# Fitting a nanobody to a rhodanese-related sulfurtransferase

A glutamate projects from a helix of the target, the rhodanese-related sulfurtransferase of Owenweeksia hongkongensis, and the starting nanobody meets it with tyrosine, arginine and isoleucine side chains. All structures and binding outcomes here come from computation, and none has been measured.

Target sequence: MFRLTKNKITLKIYNMKKLVYLMFPMLVFMASCGAQSTGDKDVTVAEAREMIKDDKVVIIDVRTPEEYEKGHLEGATLINFFGDDFDQKIAELPKDQEYLVYCHSGNRSGKAVKKMEEAGFTNTHNMTGGWSSWSAEVESKK

Starting nanobody: QVQLQESGGGLVQPGGSLRLSCAASGTISRLNFMGWYRQAPGKERELVASILSRRRTYYAESVEGRFTISRDNVKNTLYLQMNSLKPEDTAMYYCRDINYNSWGQGTQVTVSS

Folding the sequences together gives this model.
Amino acid sequence: MFRLTKNKITLKIYNMKKLVYLMFPMLVFMASCGAQSTGDKDVTVAEAREMIKDDKVVIIDVRTPEEYEKGHLEGATLINFFGDDFDQKIAELPKDQEYLVYCHSGNRSGKAVKKMEEAGFTNTHNMTGGWSSWSAEVESKK
Amino acid sequence: QVQLQESGGGLVQPGGSLRLSCAASGTISRLNFMGWYRQAPGKERELVASILSRRRTYYAESVEGRFTISRDNVKNTLYLQMNSLKPEDTAMYYCRDINYNSWGQGTQVTVSS
């Protein structure tokens, strides 16, 4: 069970992602590929399925409305990456909330996550493989 | 597009309660990524509470534990139950639907002794 909150454990202690090396815990850059309190990482479809089981992650579909209507992850909220108001809609989201962001293949959502990180989001994940991989995996499993 | 109509504001004493309603009409099927903002005079509009997904809600720290956001999908209505109201909750309250980029006209809440 995830206890929460505030991960910030943080806050001042940013970026402690895994270190194989002995680093000063104050700082990060080198372990930036995994040292800090930021949870921003690409995840596979399998990892995403685990993440959504506890209902703590907010799922954002950054595809077009037409793509969304043809099928989407249950509970996903649509914010079109190519919409003129994408940046404004992202600015309205709580920055500390955990997000799982996806598109058709992972490209748009990778760009969306980067914009979100630049806007101060601290816990976002791009689902690589996107809807294409998600829907194909559902069909191949029972 | 969706059209949003708020109601339920009014004058209330500190410690009192109000329930705001936001009726959504037009092209509607989901109440996800809808929420309540408020704007006090001279201040910027701020997010108060929102339904981020089917099972996730958000509350600003200043209202957590006192306000409850909820929805009725049959009536297509979003609610904000506001308890233990304080003078600093005085503001114009707006319903917001991010999916359709829509705002309501607002309903005034005034908490005064």

Residues are numbered sequentially along each chain, without an antibody numbering scheme. The glutamate is target Glu92, and its binder partners are Tyr37, Arg96 and Ile98. Each step makes a mutation in the incumbent, the best binder so far.

## The CDR loops

Q: Does N99P, in CDR3, enhance binding to the target?

A: Yes, it enhances predicted binding, and the variant becomes the incumbent. Binder Asn99 only grazes target Thr77, Leu78 and Lys89, whereas proline rests against Leu78 and makes a backbone hydrogen bond to Lys89. Binder Tyr37 also gains packing on target Glu92, although some packing elsewhere is lost. Proline's rigid ring may hold the loop in a shape that suits this surface.

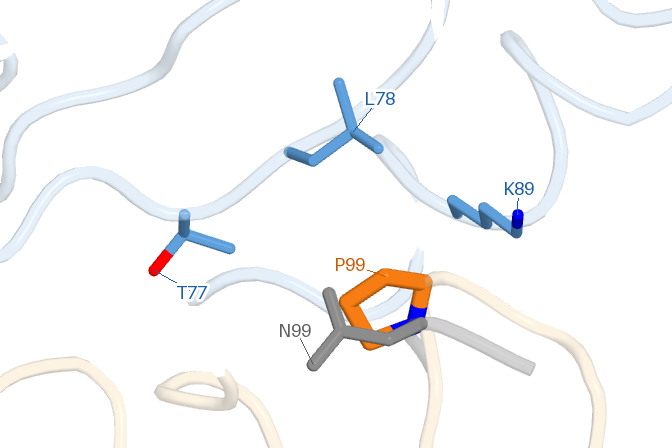
N99P beside target Thr77, Leu78 and Lys89, with the old side chain gray, the new one orange and target residues blue. Only one of the repeated predictions is pictured each time, with dashes for its possible hydrogen bonds; some don't hold up in repeat predictions, and the text doesn't count them.

Q: What would you expect from N32S, in CDR1?

A: Expect much weaker binding, so the incumbent stays. Binder Asn32 hydrogen-bonds to the backbone of target Gly75, and with serine the nanobody has no reliable placement. The shorter side chain may be unable to reach this target loop.

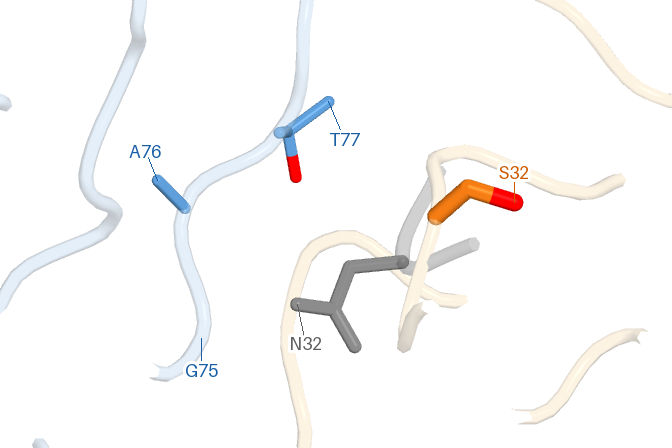
N32S near target Gly75, Ala76 and Thr77.

Q: Briefly: R56K, in CDR2, and binding?

A: It greatly impairs predicted binding and is dropped. Binder Arg56 lies against target Lys56 and Val58, while the lysine variant yields no convincing complex. Keeping the positive charge is evidently not enough.

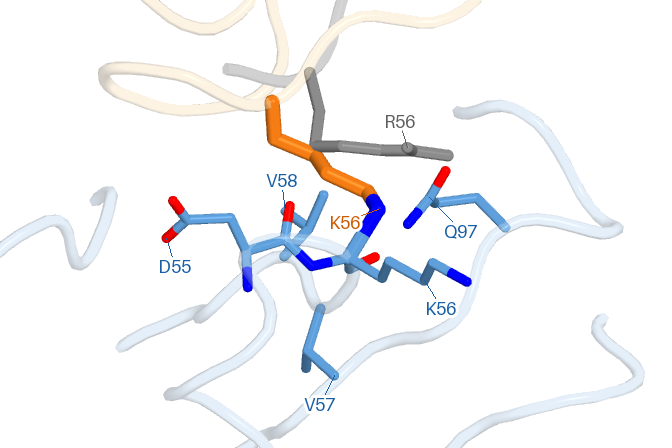
R56K with target Asp55, Lys56, Val58 and Gln97.

Q: Does R54S, also in CDR2, strengthen binding?

A: No, it sharply reduces modelled binding, and arginine stays. Binder Arg54 forms a salt bridge with target Glu74. Serine has neither the charge nor the reach for that, which may be why the variant's position on the target is uncertain.

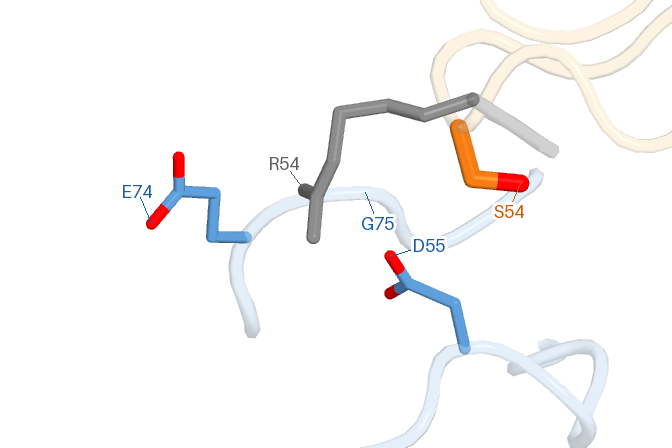
R54S laid onto the earlier design's pose, near target Asp55, Glu74 and Gly75.

Q: What would you expect if P99H were applied to CDR3?

A: Expect weaker binding, so proline is retained. Histidine keeps the packing on target Leu78, hydrogen-bonds to its backbone and reaches target Tyr68, but gives up the backbone bond to target Lys89. The nanobody shifts, gaining some contacts and losing others, including that of binder Phe33 with target Ile79. The local gains seem not to repay the altered fit.

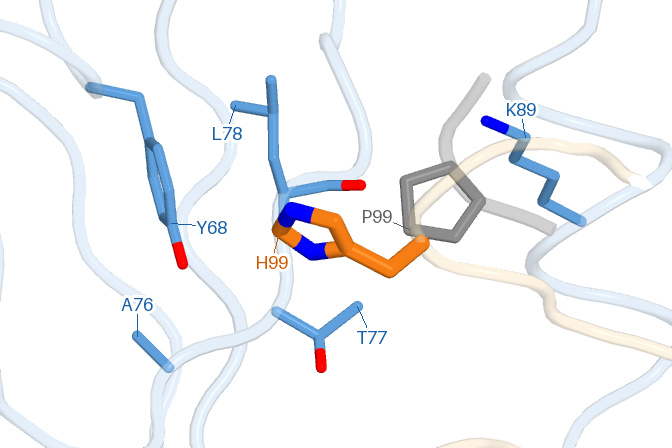
P99H among target Tyr68, Thr77, Leu78 and Lys89.

## CDR3 and the target's acidic residues

Q: In short: R96K and binding?

A: It severely impairs computed binding, and the incumbent stands. Binder Arg96 makes a salt bridge with target Glu92, and no dependable complex emerges with lysine. Arginine's longer reach and flat, forked tip probably engage the carboxylate in a way lysine cannot copy.

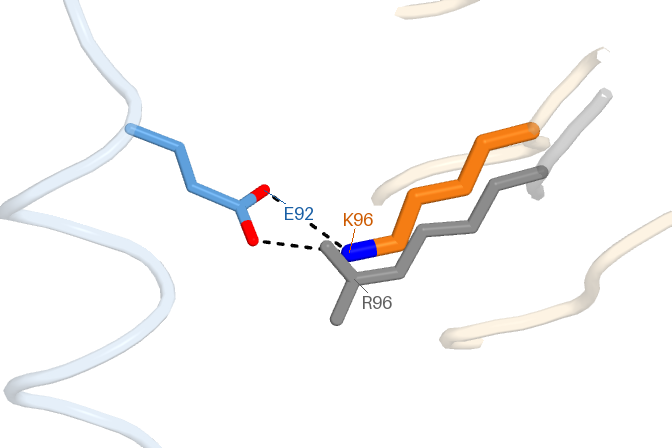
R96K opposite target Glu92.

Q: Does the N101F variant bind more tightly?

A: No, it is predicted to bind far more weakly and is set aside. Binder Asn101 hydrogen-bonds to target Asp85, whereas the phenylalanine variant cannot be placed with confidence. A bulky ring with no hydrogen-bond donor is likely a poor neighbour for this charged patch.

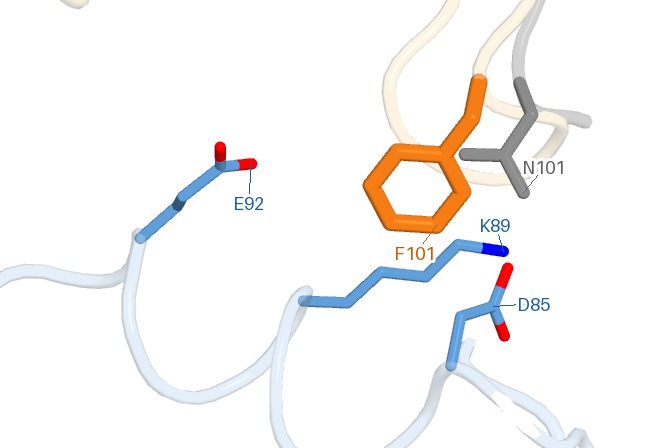
N101F laid onto the earlier design's pose, beside target Asp85, Lys89 and Glu92.

## CDR1 and CDR2 around target Val58 and Thr77

Q: What should you expect of R56L?

A: Expect roughly unchanged binding, with no change of incumbent. Leucine keeps the contact with target Lys56 and loses the one with target Val58. Binder position 56 therefore appears not to need a charge, and arginine may serve largely through its hydrocarbon stem. The contacts do not explain why lysine fares so much worse.

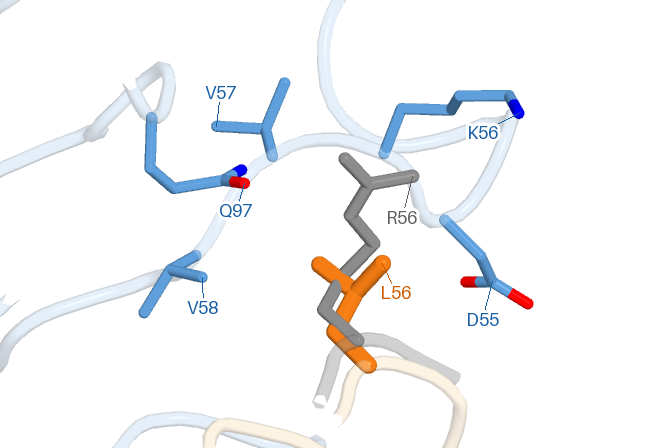
R56L near target Lys56, Val58 and Gln97.

Q: Briefly: N32R and binding?

A: It impairs predicted binding heavily, so asparagine remains. The hydrogen bond from binder Asn32 to the backbone of target Gly75 gives way to a complex too uncertain to interpret. With serine also disfavored, the position seems to need a particular size and shape as well as polarity.

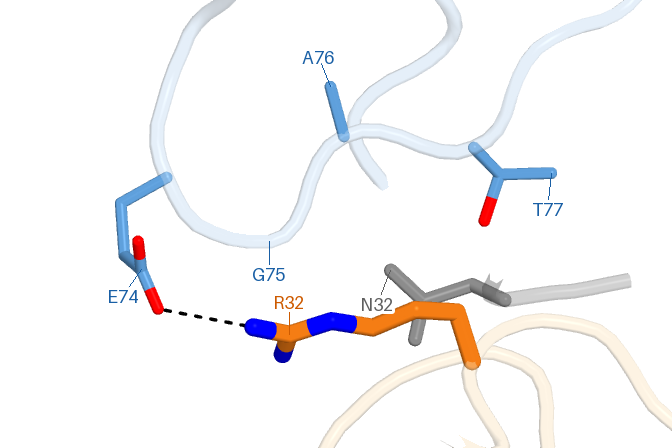
N32R alongside target Glu74, Gly75 and Thr77.

Q: Does F33L, in CDR1, enhance binding?

A: Yes, modelled binding improves, and Leu33 joins Pro99 in the incumbent. Leucine touches the same target residues as phenylalanine: Thr77, Ile79 and Leu93. The nanobody shifts, however, so that binder Leu52 meets target Gln97, binder Ile98 meets target Glu92, and binder Ser53 hydrogen-bonds to the backbone of target Asp55. Some contacts lapse, including a backbone bond from binder Ile98 to target Lys89. A smaller hydrophobic side chain may let the whole face settle more comfortably.

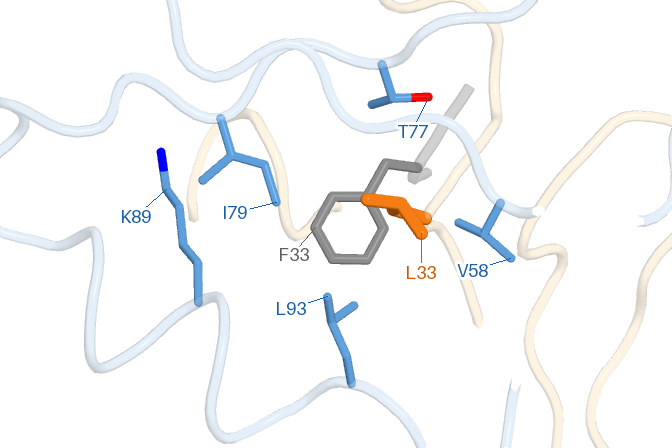
F33L against target Val58, Thr77, Ile79 and Leu93.

Q: What would you expect if L33N were tried against the target?

A: Expect far weaker binding, and leucine is kept. Binder Leu33 covers target Thr77, Ile79 and Leu93, while the asparagine variant finds no clear binding arrangement. The side chains are similar in size, so the likely cost is burying a polar amide on a mostly nonpolar patch.

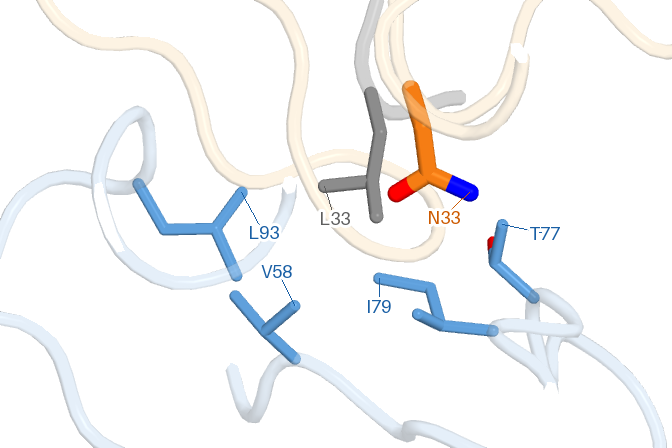
L33N laid onto the earlier design's pose, with target Thr77, Ile79 and Leu93.

Q: In brief: R56V and binding?

A: It improves computed binding, and Val56 is carried forward. In the incumbent, binder Arg56 leans on target Lys56 and hydrogen-bonds to target Gln97. Valine gives up that bond but touches both Lys56 and Val58 of the target; the bond from binder Ser53 to target Asp55 also goes. Its compact, branched shape may fit Val58 better than leucine's, although leucine was tried before F33L shifted the nanobody.

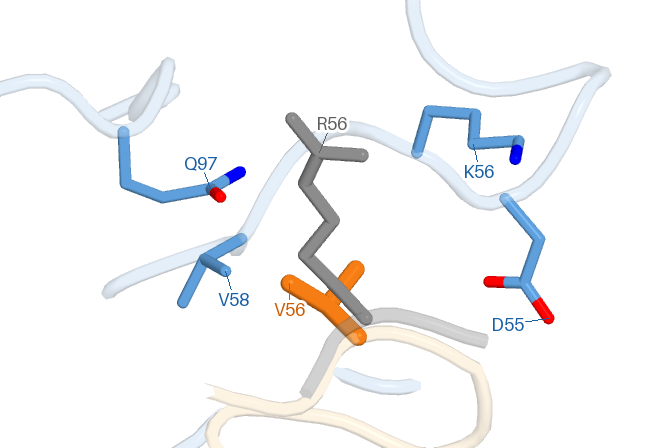
R56V beside target Asp55, Lys56, Val58 and Gln97.

Q: Does the reversal L33F enhance binding now that binder Val56 is present?

A: No, it reduces predicted binding, and Leu33 stays. Either side chain contacts target Thr77, Ile79 and Leu93. Phenylalanine restores some earlier contacts, but separates binder Leu52 from target Gln97 and costs binder Ile98 its packing on target Glu92. Both of those contacts arrived with F33L, which suggests that position 33 influences how the other loops sit.

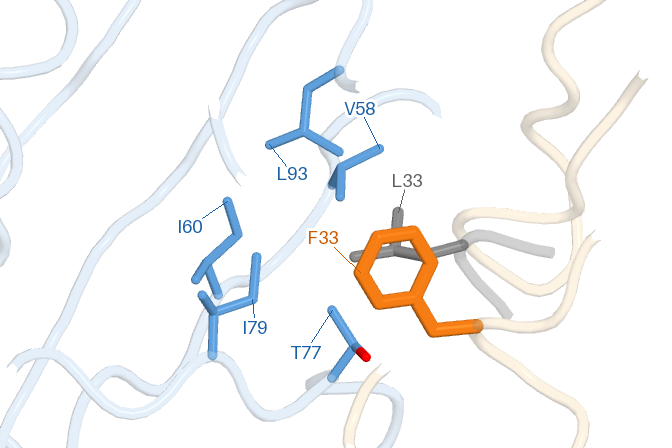
L33F with target Ile60, Thr77, Ile79 and Leu93.

Q: What would you anticipate from N32L?

A: Expect much weaker binding, leaving the incumbent in place. Binder Asn32 now rests on target Thr77, which leucine hardly reaches, and neighbouring binder Leu33 loses contact with target Leu93. Replacing the flat amide with a branched hydrocarbon may disturb the packing next door.

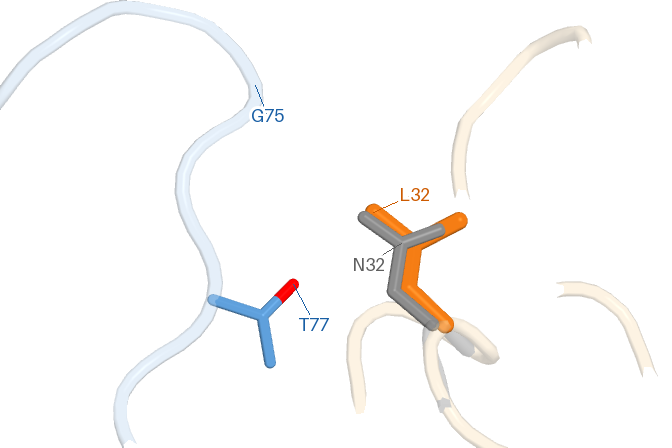
N32L near target Gly75 and Thr77.

## The rim of the interface

Q: Briefly: N101S, in CDR3, and binding?

A: Essentially no effect is predicted, and the incumbent keeps Asn101. Serine preserves the hydrogen bond to target Asp85 while losing the packing on target Lys89. Together with the phenylalanine result, this suggests that a small hydrogen-bonding side chain matters more than that packing.

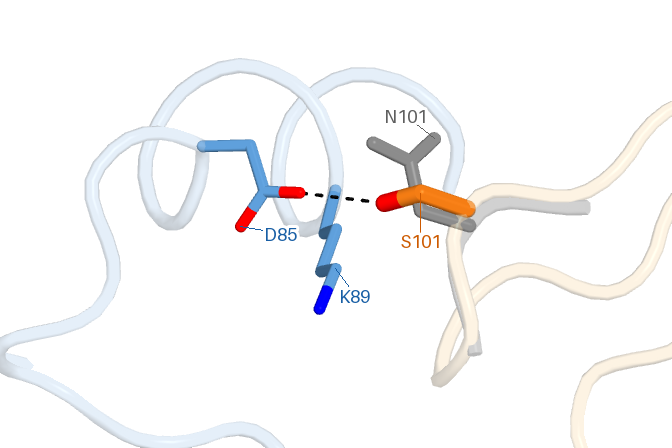
N101S beside target Asp85 and Lys89.

Q: Does Y58H, in CDR2, improve binding?

A: No, it greatly reduces modelled binding and is discarded. Binder Tyr58 lies against target Pro94, whereas histidine makes no lasting contact with the target. Aromatic faces pair well with proline rings, and histidine's smaller, more polar ring probably offers too little surface here.

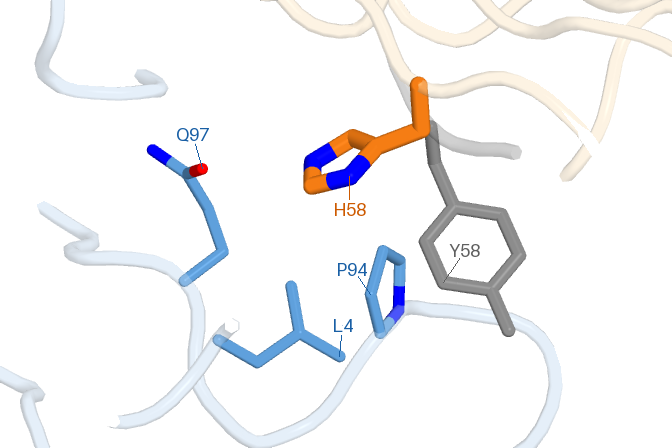
Y58H with target Leu4, Pro94 and Gln97.

Q: What would you expect if N32M were applied to CDR1?

A: Expect weaker binding, so Asn32 is retained. Methionine only brushes target Thr77, where asparagine sits snugly. The variant regains the salt bridge from binder Arg54 to target Glu74, which the incumbent now lacks, but this apparently does not make up for the poorer local fit.

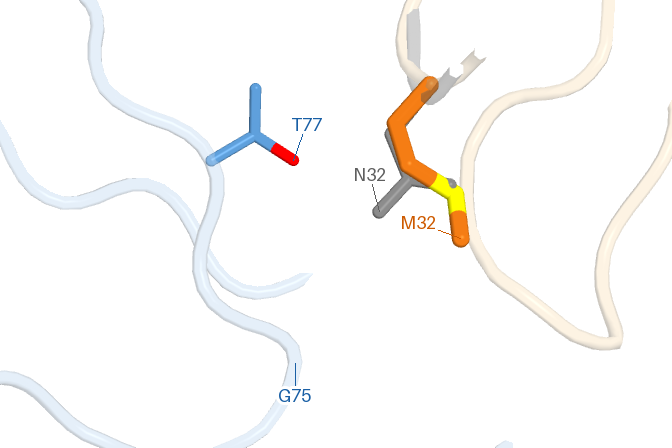
N32M next to target Gly75 and Thr77.

## The whole interface

The best design carries F33L, R56V and N99P. It is predicted to bind far better than the starting nanobody, and its interface is modelled with confidence.

Final nanobody: QVQLQESGGGLVQPGGSLRLSCAASGTISRLNLMGWYRQAPGKERELVASILSRRVTYYAESVEGRFTISRDNVKNTLYLQMNSLKPEDTAMYYCRDIPYNSWGQGTQVTVSS

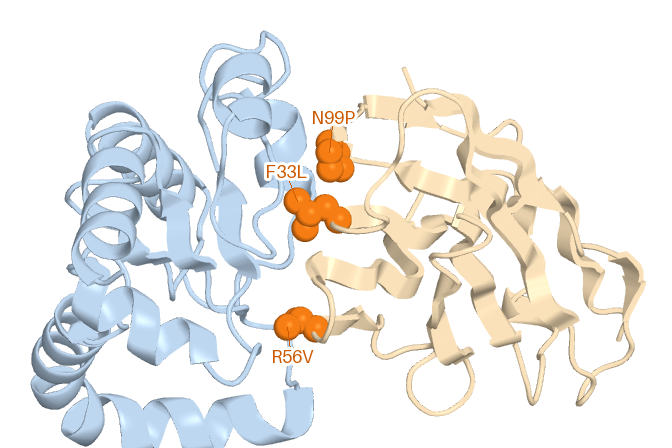
The whole final complex, with the target pale blue, the binder pale orange and the side chains that differ from the start as orange spheres.

The predictions favor modestly sized hydrophobic side chains on the target's nonpolar patch: binder Leu33 on target Thr77, Ile79 and Leu93, and binder Val56 on target Lys56 and Val58. They prefer tyrosine to histidine at binder position 58, against target Pro94. Binder Leu52 packs alongside, though it was never varied.

In CDR3 they favor proline at binder position 99, with its backbone bond to target Lys89, arginine at 96 for target Glu92, and a small hydrogen-bonding residue, asparagine or serine, at 101 for target Asp85. In the other loops, binder Asn32 outperforms every replacement tried, and binder Arg54 is preferred to serine, although its salt bridge is absent from the final model.

The changes they disfavor in the binder are lysine for arginine at 56 or 96, a polar amide or the larger phenylalanine at 33, and an aromatic ring at 99 or 101.